Student: A phenylalanine on a helix, with another right beside it, marks this site on an HTH iclR-type domain-containing protein from Pseudomonadota. The binder is a 66-residue minibinder with three helices.

The target sequence is: MLAQRTRTFLCQIARQARPITYQALAKALDLSPPNTIHQLTTALECLIEEDANAGHPLIATLVVSKGRGGLPARGFFDCARRVGRFDGSLSDPDGAFFYAAEFKLADTFWRRA

The starting binder is: SEADMREVWREAGRVVLRKFTTEQVEGHLRRTKRSLKNPGNPRYAQVFLEVAEEVAEQELERRRRQ

Backbone model:
Amino acid sequence: MLAQRTRTFLCQIARQARPITYQALAKALDLSPPNTIHQLTTALECLIEEDANAGHPLIATLVVSKGRGGLPARGFFDCARRVGRFDGSLSDPDGAFFYAAEFKLADTFWRRA
Amino acid sequence: SEADMREVWREAGRVVLRKFTTEQVEGHLRRTKRSLKNPGNPRYAQVFLEVAEEVAEQELERRRRQ
């Protein structure tokens, strides 16, 4: 399943203090057109739900958009809100604070998992 | 541990909030306080919001001293 492949790959790149873009991740997972980014975002939302349910840091924070100063896409924050992990505005600094904090936890936690 | 998570959040907040104007930090604090009043907050979110309030208040106090 794509979600499991995605988690395995992200665990391997954790602790590098470097996020990966959605495009680069799709290429690393060898996803086929069409709808590769949609397939990937669906998998990432699954991982967000799994991590939230387990009380773990959100591994999906390792994946960011090329734009917007290197933050995750809006869909990440919407999903995090839906599962009760984020309740701030997308206005700075709320999203930036949440992302920075969650990235540090996820980058550390998941490399060992 | 929850104590370890709090410290990570404090460190991240201190770095991040210094990059924003006082008006932006004040808005962030107001929204954080409002969210803290939600009785249905999951524990994870509650702890994050508590730290976010603490860090924002500390940053505004630091700015008032300057």
């Amino acid at each position: 399943m794509l979600a499991q492949r995605t988690r395995t790959f992200l665990c391997q790149i954790a602790r590098q203090a470097r996020p990966i873009t959605y495009q680069a991740l799709a290429k690393a997972l060898d996803l086929s057109p069409p709808n590769t980014i949609h397939q990937l975002t669906t998998a990432l939302e699954c991982l967000i739900e799994e991590d939230a349910n387990a009380g773990h840091p959100l591994i999906a924070t390792l994946v960011v958009s090329k734009g917007r100063g290197g933050l995750p896409a809006r869909g990440f924050f919407d999903c995090a809100r839906r599962v009760g992990r984020f309740d701030g505005s997308l206005s700075d600094p709320d999203g930036a604070f949440f992302y920075a904090a969650e990235f540090k936890l996820a980058d550390t936690f998941w490399r060992r998992a | 541990s929850e104590a370890d998570m709090r410290e990570v959040w404090r460190e991240a907040g201190r770095v991040v909030l210094r990059k924003f104007t006082t008006e932006q930090v004040e808005g962030h604090l107001r929204r954080t306080k409002r969210s803290l009043k939600n009785p249905g907050n999951p524990r994870y979110a509650q702890v994050f919001l508590e730290v976010a309030e603490e860090v924002a208040e500390q940053e505004l106090e630091r700015r008032r001293r300057q």

Tutor: That phenylalanine is the target's F97. All the structures and binding effects here come from computation, not measurement. Each design adds one mutation to the template, meaning the best binder so far, and is compared with it.

Student: Binder Y44, on helix 3, lies against target R85 and hydrogen-bonds to R85 and E102. With Y44->F, does the binder hold on any differently?

Tutor: Not really; the predicted hold is the same. F44 still touches target R85 but loses both hydrogen bonds, while binder R31 gains one to the backbone of target D92. The hydroxyl seems to add little, and the template stays.

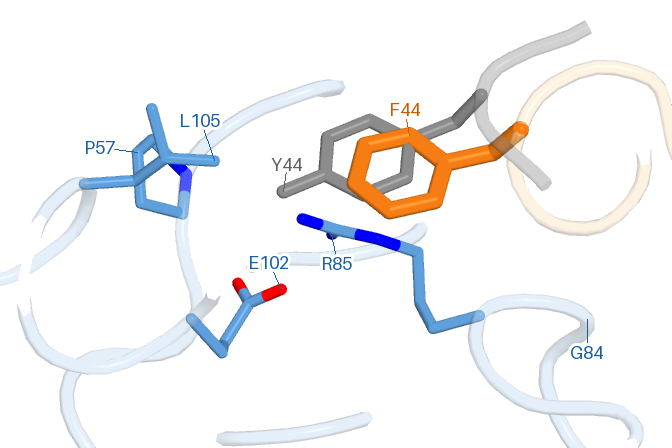
Y44->F near target R85 and E102, with the old side chain gray, the new one orange and target residues blue. The close-ups each come from a single predicted structure, whose polar contacts are dashed; the text counts only contacts that most of the models share.

Student: Binder V16, on helix 1, rests on target A96 and F97. Is V16->M worth pursuing?

Tutor: No, it is predicted to bind worse. Methionine keeps target A96 but loses F97, although the bond from binder R31 to target D92 appears again. Compact, branched valine probably fits against the ring better.

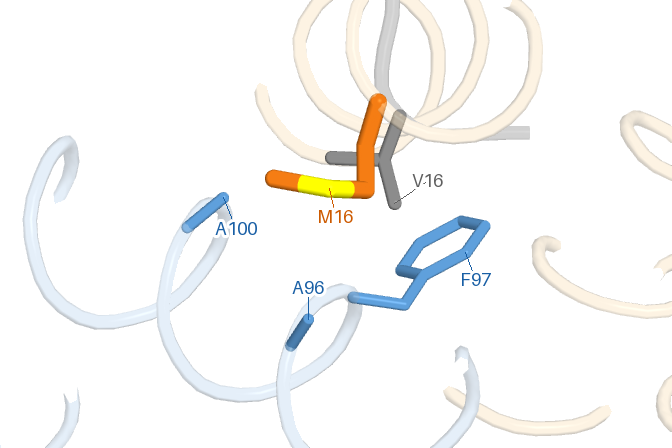
V16->M beside target A96, F97 and A100.

Student: Binder F20, in a loop, covers target D92, P93 and A96. Is binding stronger or weaker with F20->L?

Tutor: Much weaker, by prediction. No reliable bound arrangement emerges, so there are no new contacts to read. Aromatic rings often stack well on proline, and leucine may be a poor substitute over target P93.

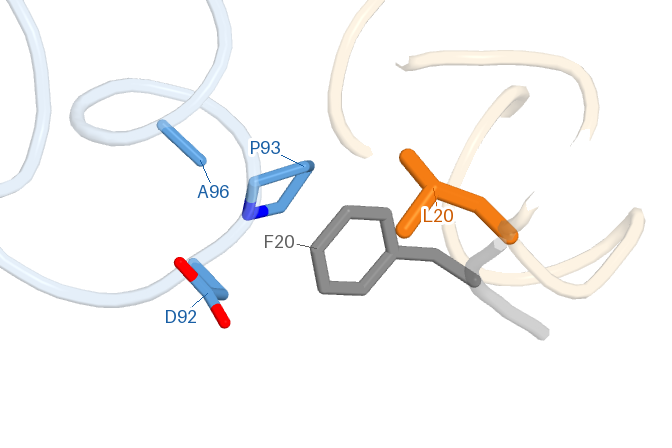
F20->L with target D92, P93 and A96.

Student: Binder G13, on helix 1, only grazes target F97. Does G13->F make a better binder?

Tutor: No, a far worse one in the model, which cannot place it on the target with confidence. Glycine has no side chain, so a ring here may keep the helix from approaching closely.

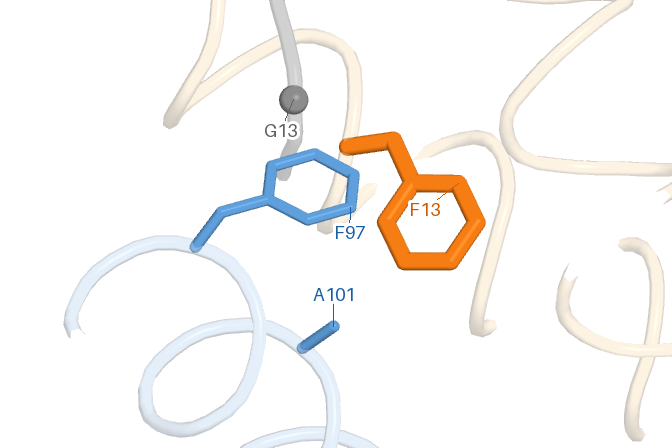
G13->F facing target F97 and A101.

Student: At that same glycine by target F97, does G13->I weaken the interaction?

Tutor: Yes, the computed interaction is much weaker, again without a dependable complex. Isoleucine is smaller than phenylalanine, but it branches next to the backbone and probably still needs too much room.

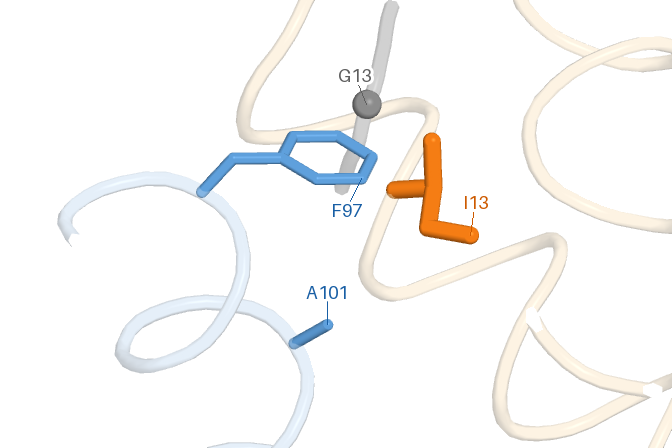
G13->I facing target F97 and A101.

Student: Binder A52 meets target F97 from helix 3. Is binding better with A52->S?

Tutor: No, it is expected to be about the same. Serine keeps the contact with target F97, suggesting that a hydroxyl is tolerated on a side chain this small.

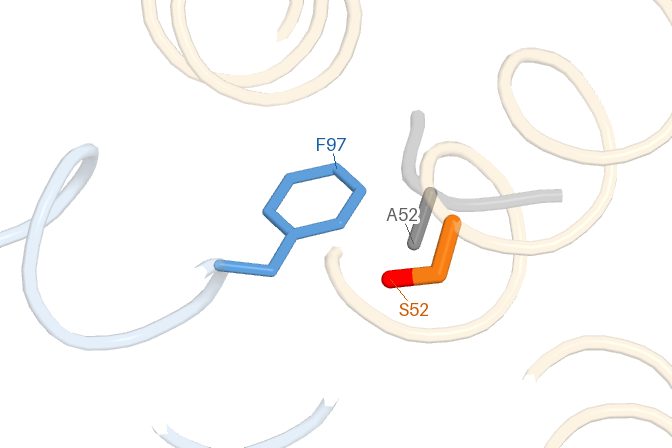
A52->S next to target F97.

Student: Binder V8, on helix 1, touches target K104 and L105. Does V8->I change the hold?

Tutor: Not really, as modelled. Isoleucine meets the same residues, and its extra carbon apparently adds nothing useful. The starting binder is still the template.

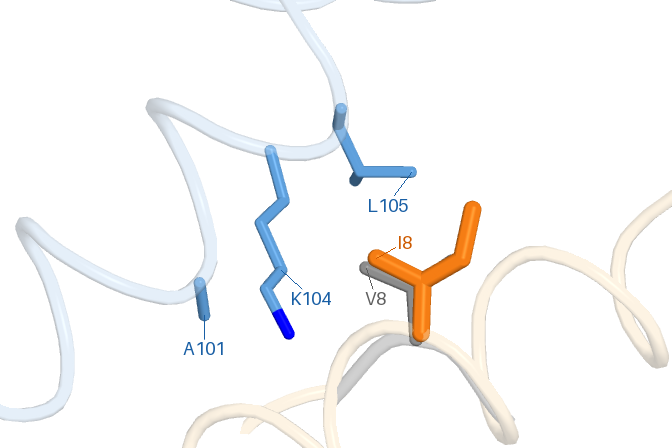
V8->I with target A101, K104 and L105.

Student: Back to binder Y44, with its hydrogen bonds to target R85 and E102. Is Y44->R worth pursuing?

Tutor: Yes, it is predicted to bind better, and it becomes the template. Arginine forms a salt bridge with target E102 and still lies along R85. That brings two positive charges close together, but the attraction to the glutamate plausibly outweighs their repulsion.

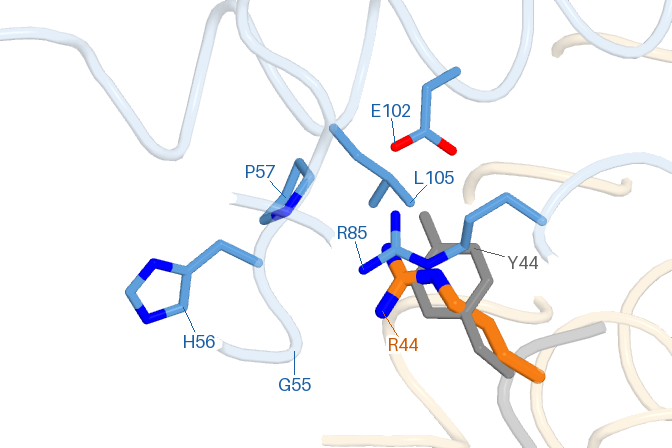
Y44->R among target G55, H56, P57, R85 and E102.

Student: Binder F48, on helix 3, sits against target F97 and F98. Which word suits binding with F48->V, stronger or weaker?

Tutor: Weaker, and the predicted drop is large. Valine hardly reaches target F97 and loses F98. Binder L17 also comes off F97, and binder S35 loses a hydrogen bond to the backbone of target D87. The large ring probably seats the surrounding interface as well as covering the aromatic pair.

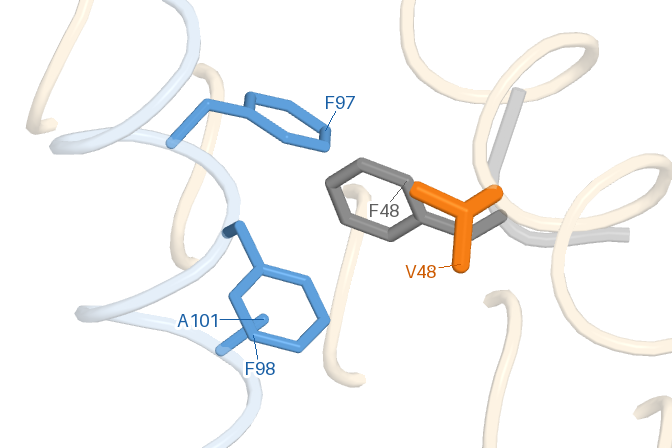
F48->V with target F97, F98 and A101.

Student: Binder W9, on helix 1, leans on target A101 and L105. Does W9->L improve the binder?

Tutor: No, it is computed to be no different. Leucine only brushes target F97, A101 and L105. Since the lighter contact costs so little, tryptophan's bulk seems dispensable.

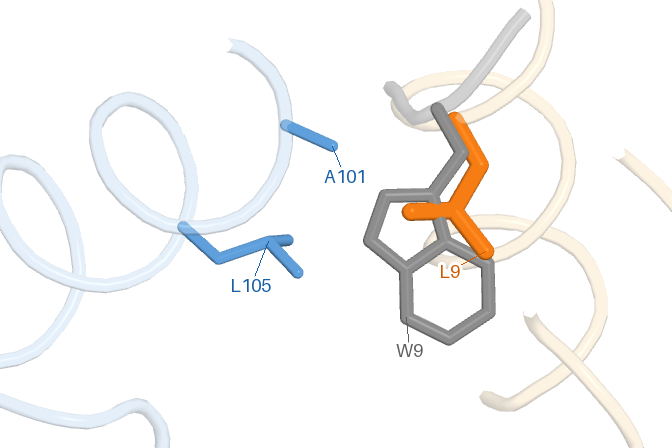
W9->L beside target A101 and L105.

Student: Binder R44 lies along target R85 and pairs with E102. Does R44->M weaken the interaction?

Tutor: Yes, the prediction is weaker. Methionine keeps the contact with target R85 but cannot form the salt bridge. Binder R31 also leaves target S89, and binder S35 loses its bond to the backbone of target D87. A long side chain without the charge appears insufficient, so arginine stays.

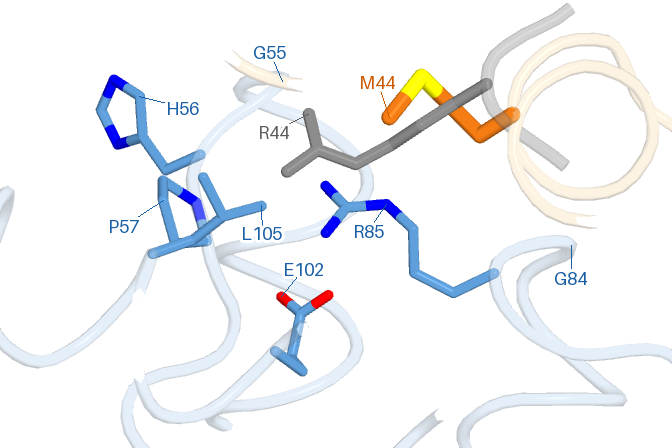
R44->M near target P57, R85 and E102.

Student: Binder E11, on helix 1, just reaches target K104. Does the binder do better with E11->K?

Tutor: No, predicted binding is about the same. Lysine makes no lasting contact with the target, so the position is probably too peripheral for a charge reversal to matter.

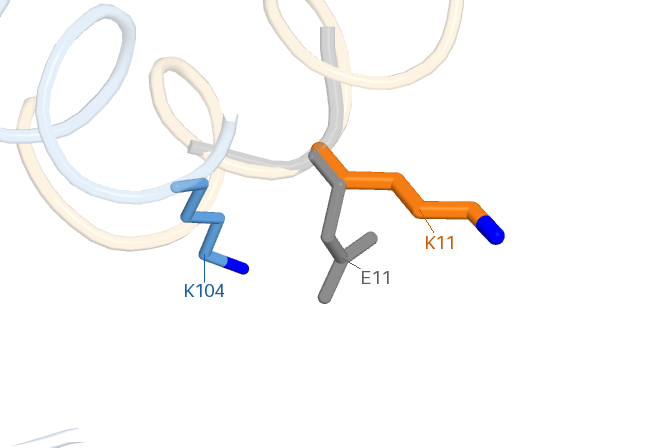
E11->K near target K104.

Student: The template still has W9 against target A101 and L105. If we swap in W9->M, does it hold on differently?

Tutor: Yes, it holds on better in the model, and M9 joins R44 in the template. Methionine touches the same target residues, so the contacts alone don't explain the gain. Its flexible chain may settle more easily than tryptophan while reaching further than leucine.

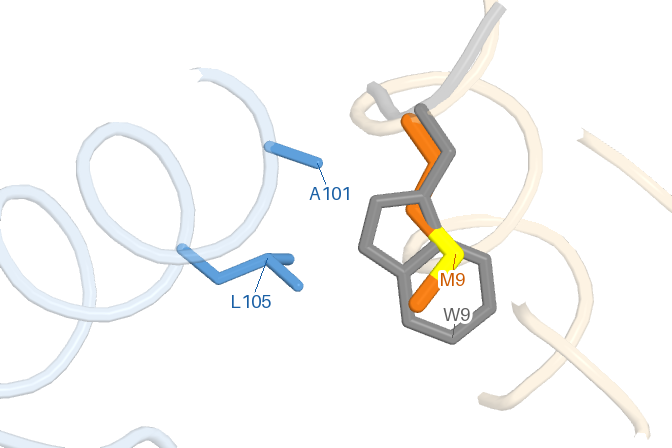
W9->M beside target A101 and L105.

Student: Binder G13 has only its faint contact with target F97. Is G13->V worth pursuing?

Tutor: No, it is expected to bind far worse. Valine skims target F97 and A101, and the packing around it shifts. Binder A12, V16 and L17 lose target A101, A96 and P93 respectively, while binder F20 and H28 gain target F97, and binder F48 gains target A101. As with the larger replacements, the likely trouble is lack of space.

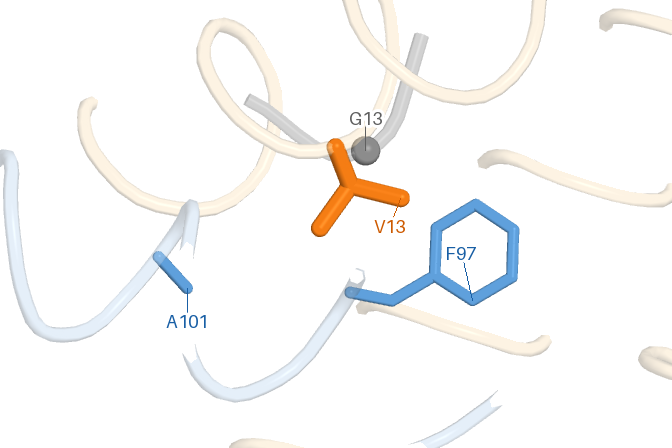
G13->V facing target F97 and A101.

Student: Binder A52 puts its methyl group on target F97. Stronger or weaker with A52->L?

Tutor: Far weaker, as computed. Leucine still touches target F97, so no lost contact accounts for it. Given that serine is tolerated, I would infer a size limit beside that ring.

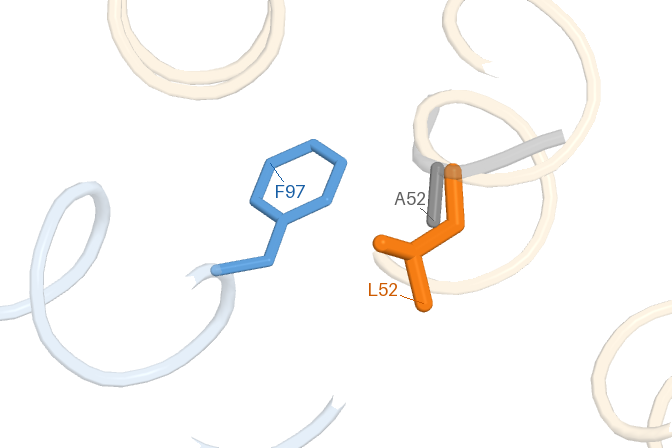
A52->L next to target F97.

Student: Binder A45, on helix 3, makes only glancing contact with target G84 and R85. Does A45->L make a better binder?

Tutor: Yes, it is predicted to, and L45 enters the template. Leucine reaches F86 and D87 in the target's loop, probably burying surface that alanine is too short to cover.

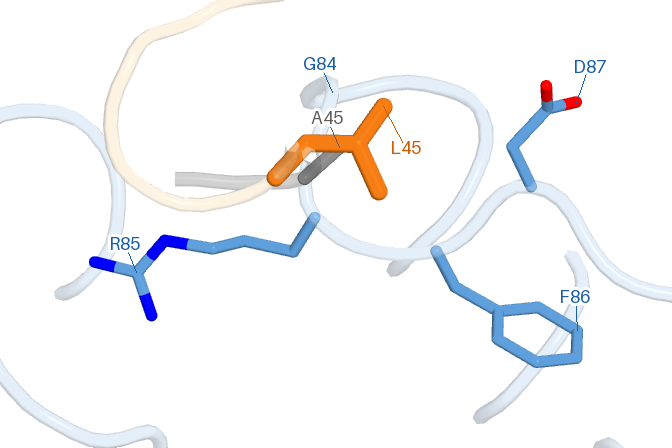
A45->L along target G84, R85, F86 and D87.

Student: Binder H28, on helix 2, touches target P93 and D94 and hydrogen-bonds to D94. Does H28->V weaken the interaction?

Tutor: No, the modelled strength is essentially unaffected. Valine scarcely meets target D94 and F97, and binder L17, F20 and R31 lose target P93, A96 and S89 respectively. The contacts don't show why those losses cost so little.

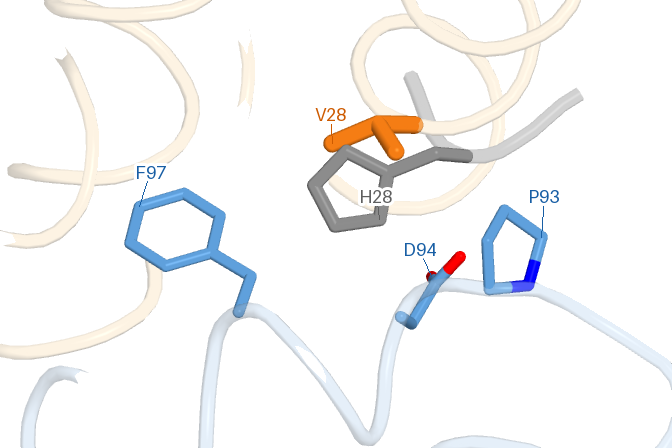
H28->V with target P93, D94 and F97.

Student: Take the same histidine, on target P93 and D94. Is binding better with H28->F?

Tutor: No, the prediction is about level. The ring keeps both contacts and adds target F97, but the hydrogen bond to D94 goes, as does the one from binder S35 to the backbone of target D87. Both replacements suggest that histidine's hydrogen bond is dispensable, though the template keeps H28.

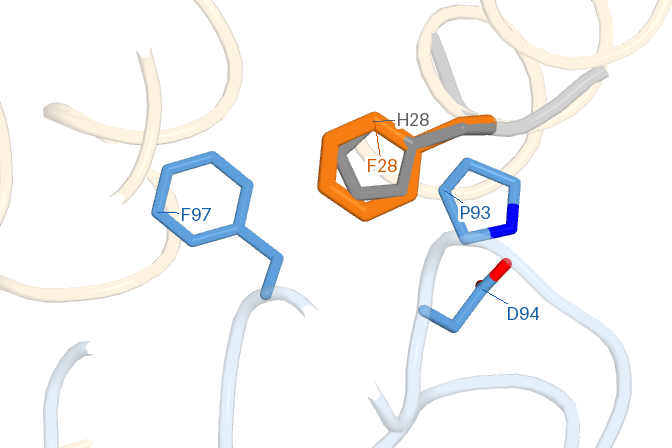
H28->F with target P93, D94 and F97.

Student: Binder R44 rests on target R85 and bridges to E102. Does R44->K alter the hold?

Tutor: Not really; the computed hold is much as before, so arginine remains. Lysine stays against the positive target R85 and lacks the E102 salt bridge, but it touches target G55 and hydrogen-bonds to its backbone. A positive side chain here can apparently use either partner.

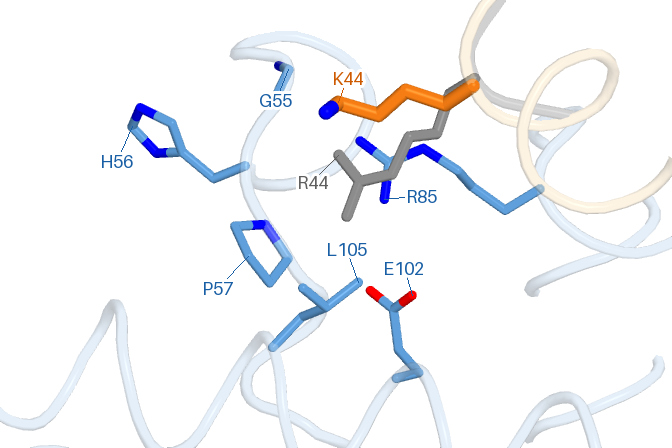
R44->K among target G55, H56, P57, R85 and E102.

Student: Which design ranks best overall?

Tutor: The one carrying W9->M, Y44->R and A45->L. It is predicted to bind far better than the starting binder, and its interface is modelled with confidence.

Its sequence is: SEADMREVMREAGRVVLRKFTTEQVEGHLRRTKRSLKNPGNPRRLQVFLEVAEEVAEQELERRRRQ

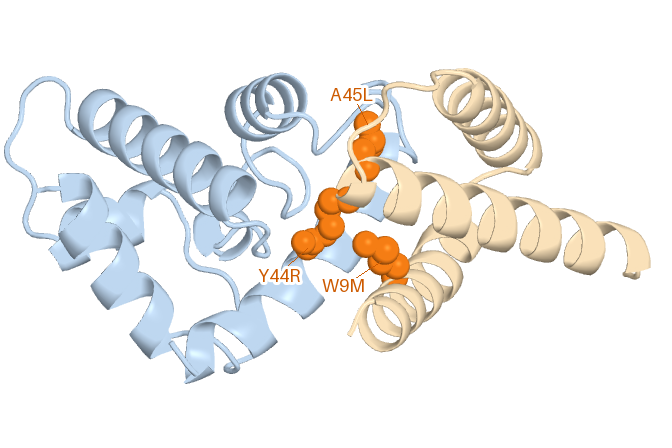
The whole final complex, with the target pale blue, the binder pale orange and the side chains from W9->M, Y44->R and A45->L as orange spheres.

Student: So what does this target want from a binder?

Tutor: The predictions favor a close, nonpolar fit around target F97, supplied by binder V16, L17, F48, A52 and V55. Two binder rings appear to carry much of the interface: F48 on target F97 and F98, and F20 over target P93. Avoid trading either for a smaller aliphatic side chain. Nearby positions need to stay compact, with glycine at binder 13, alanine or serine at 52, and valine rather than methionine at 16. Added bulk at 13 or 52 brings a large predicted loss.

Around that core, the predictions favor methionine at binder 9 against target A101 and L105, and leucine at binder 45 against target F86 and D87. Binder 44 does best with a long, positive side chain, either arginine reaching target E102 or lysine reaching target G55, and less well with the neutral ones tried. Binder positions 8, 11 and 28 accept their replacements with little predicted change.

Finally, a light contact does not always mean spare room. Binder G13 and A45 both start out hardly touching the target, yet the predictions favor a larger side chain only at 45, beside the target's loop, and none at all at 13, opposite its helix.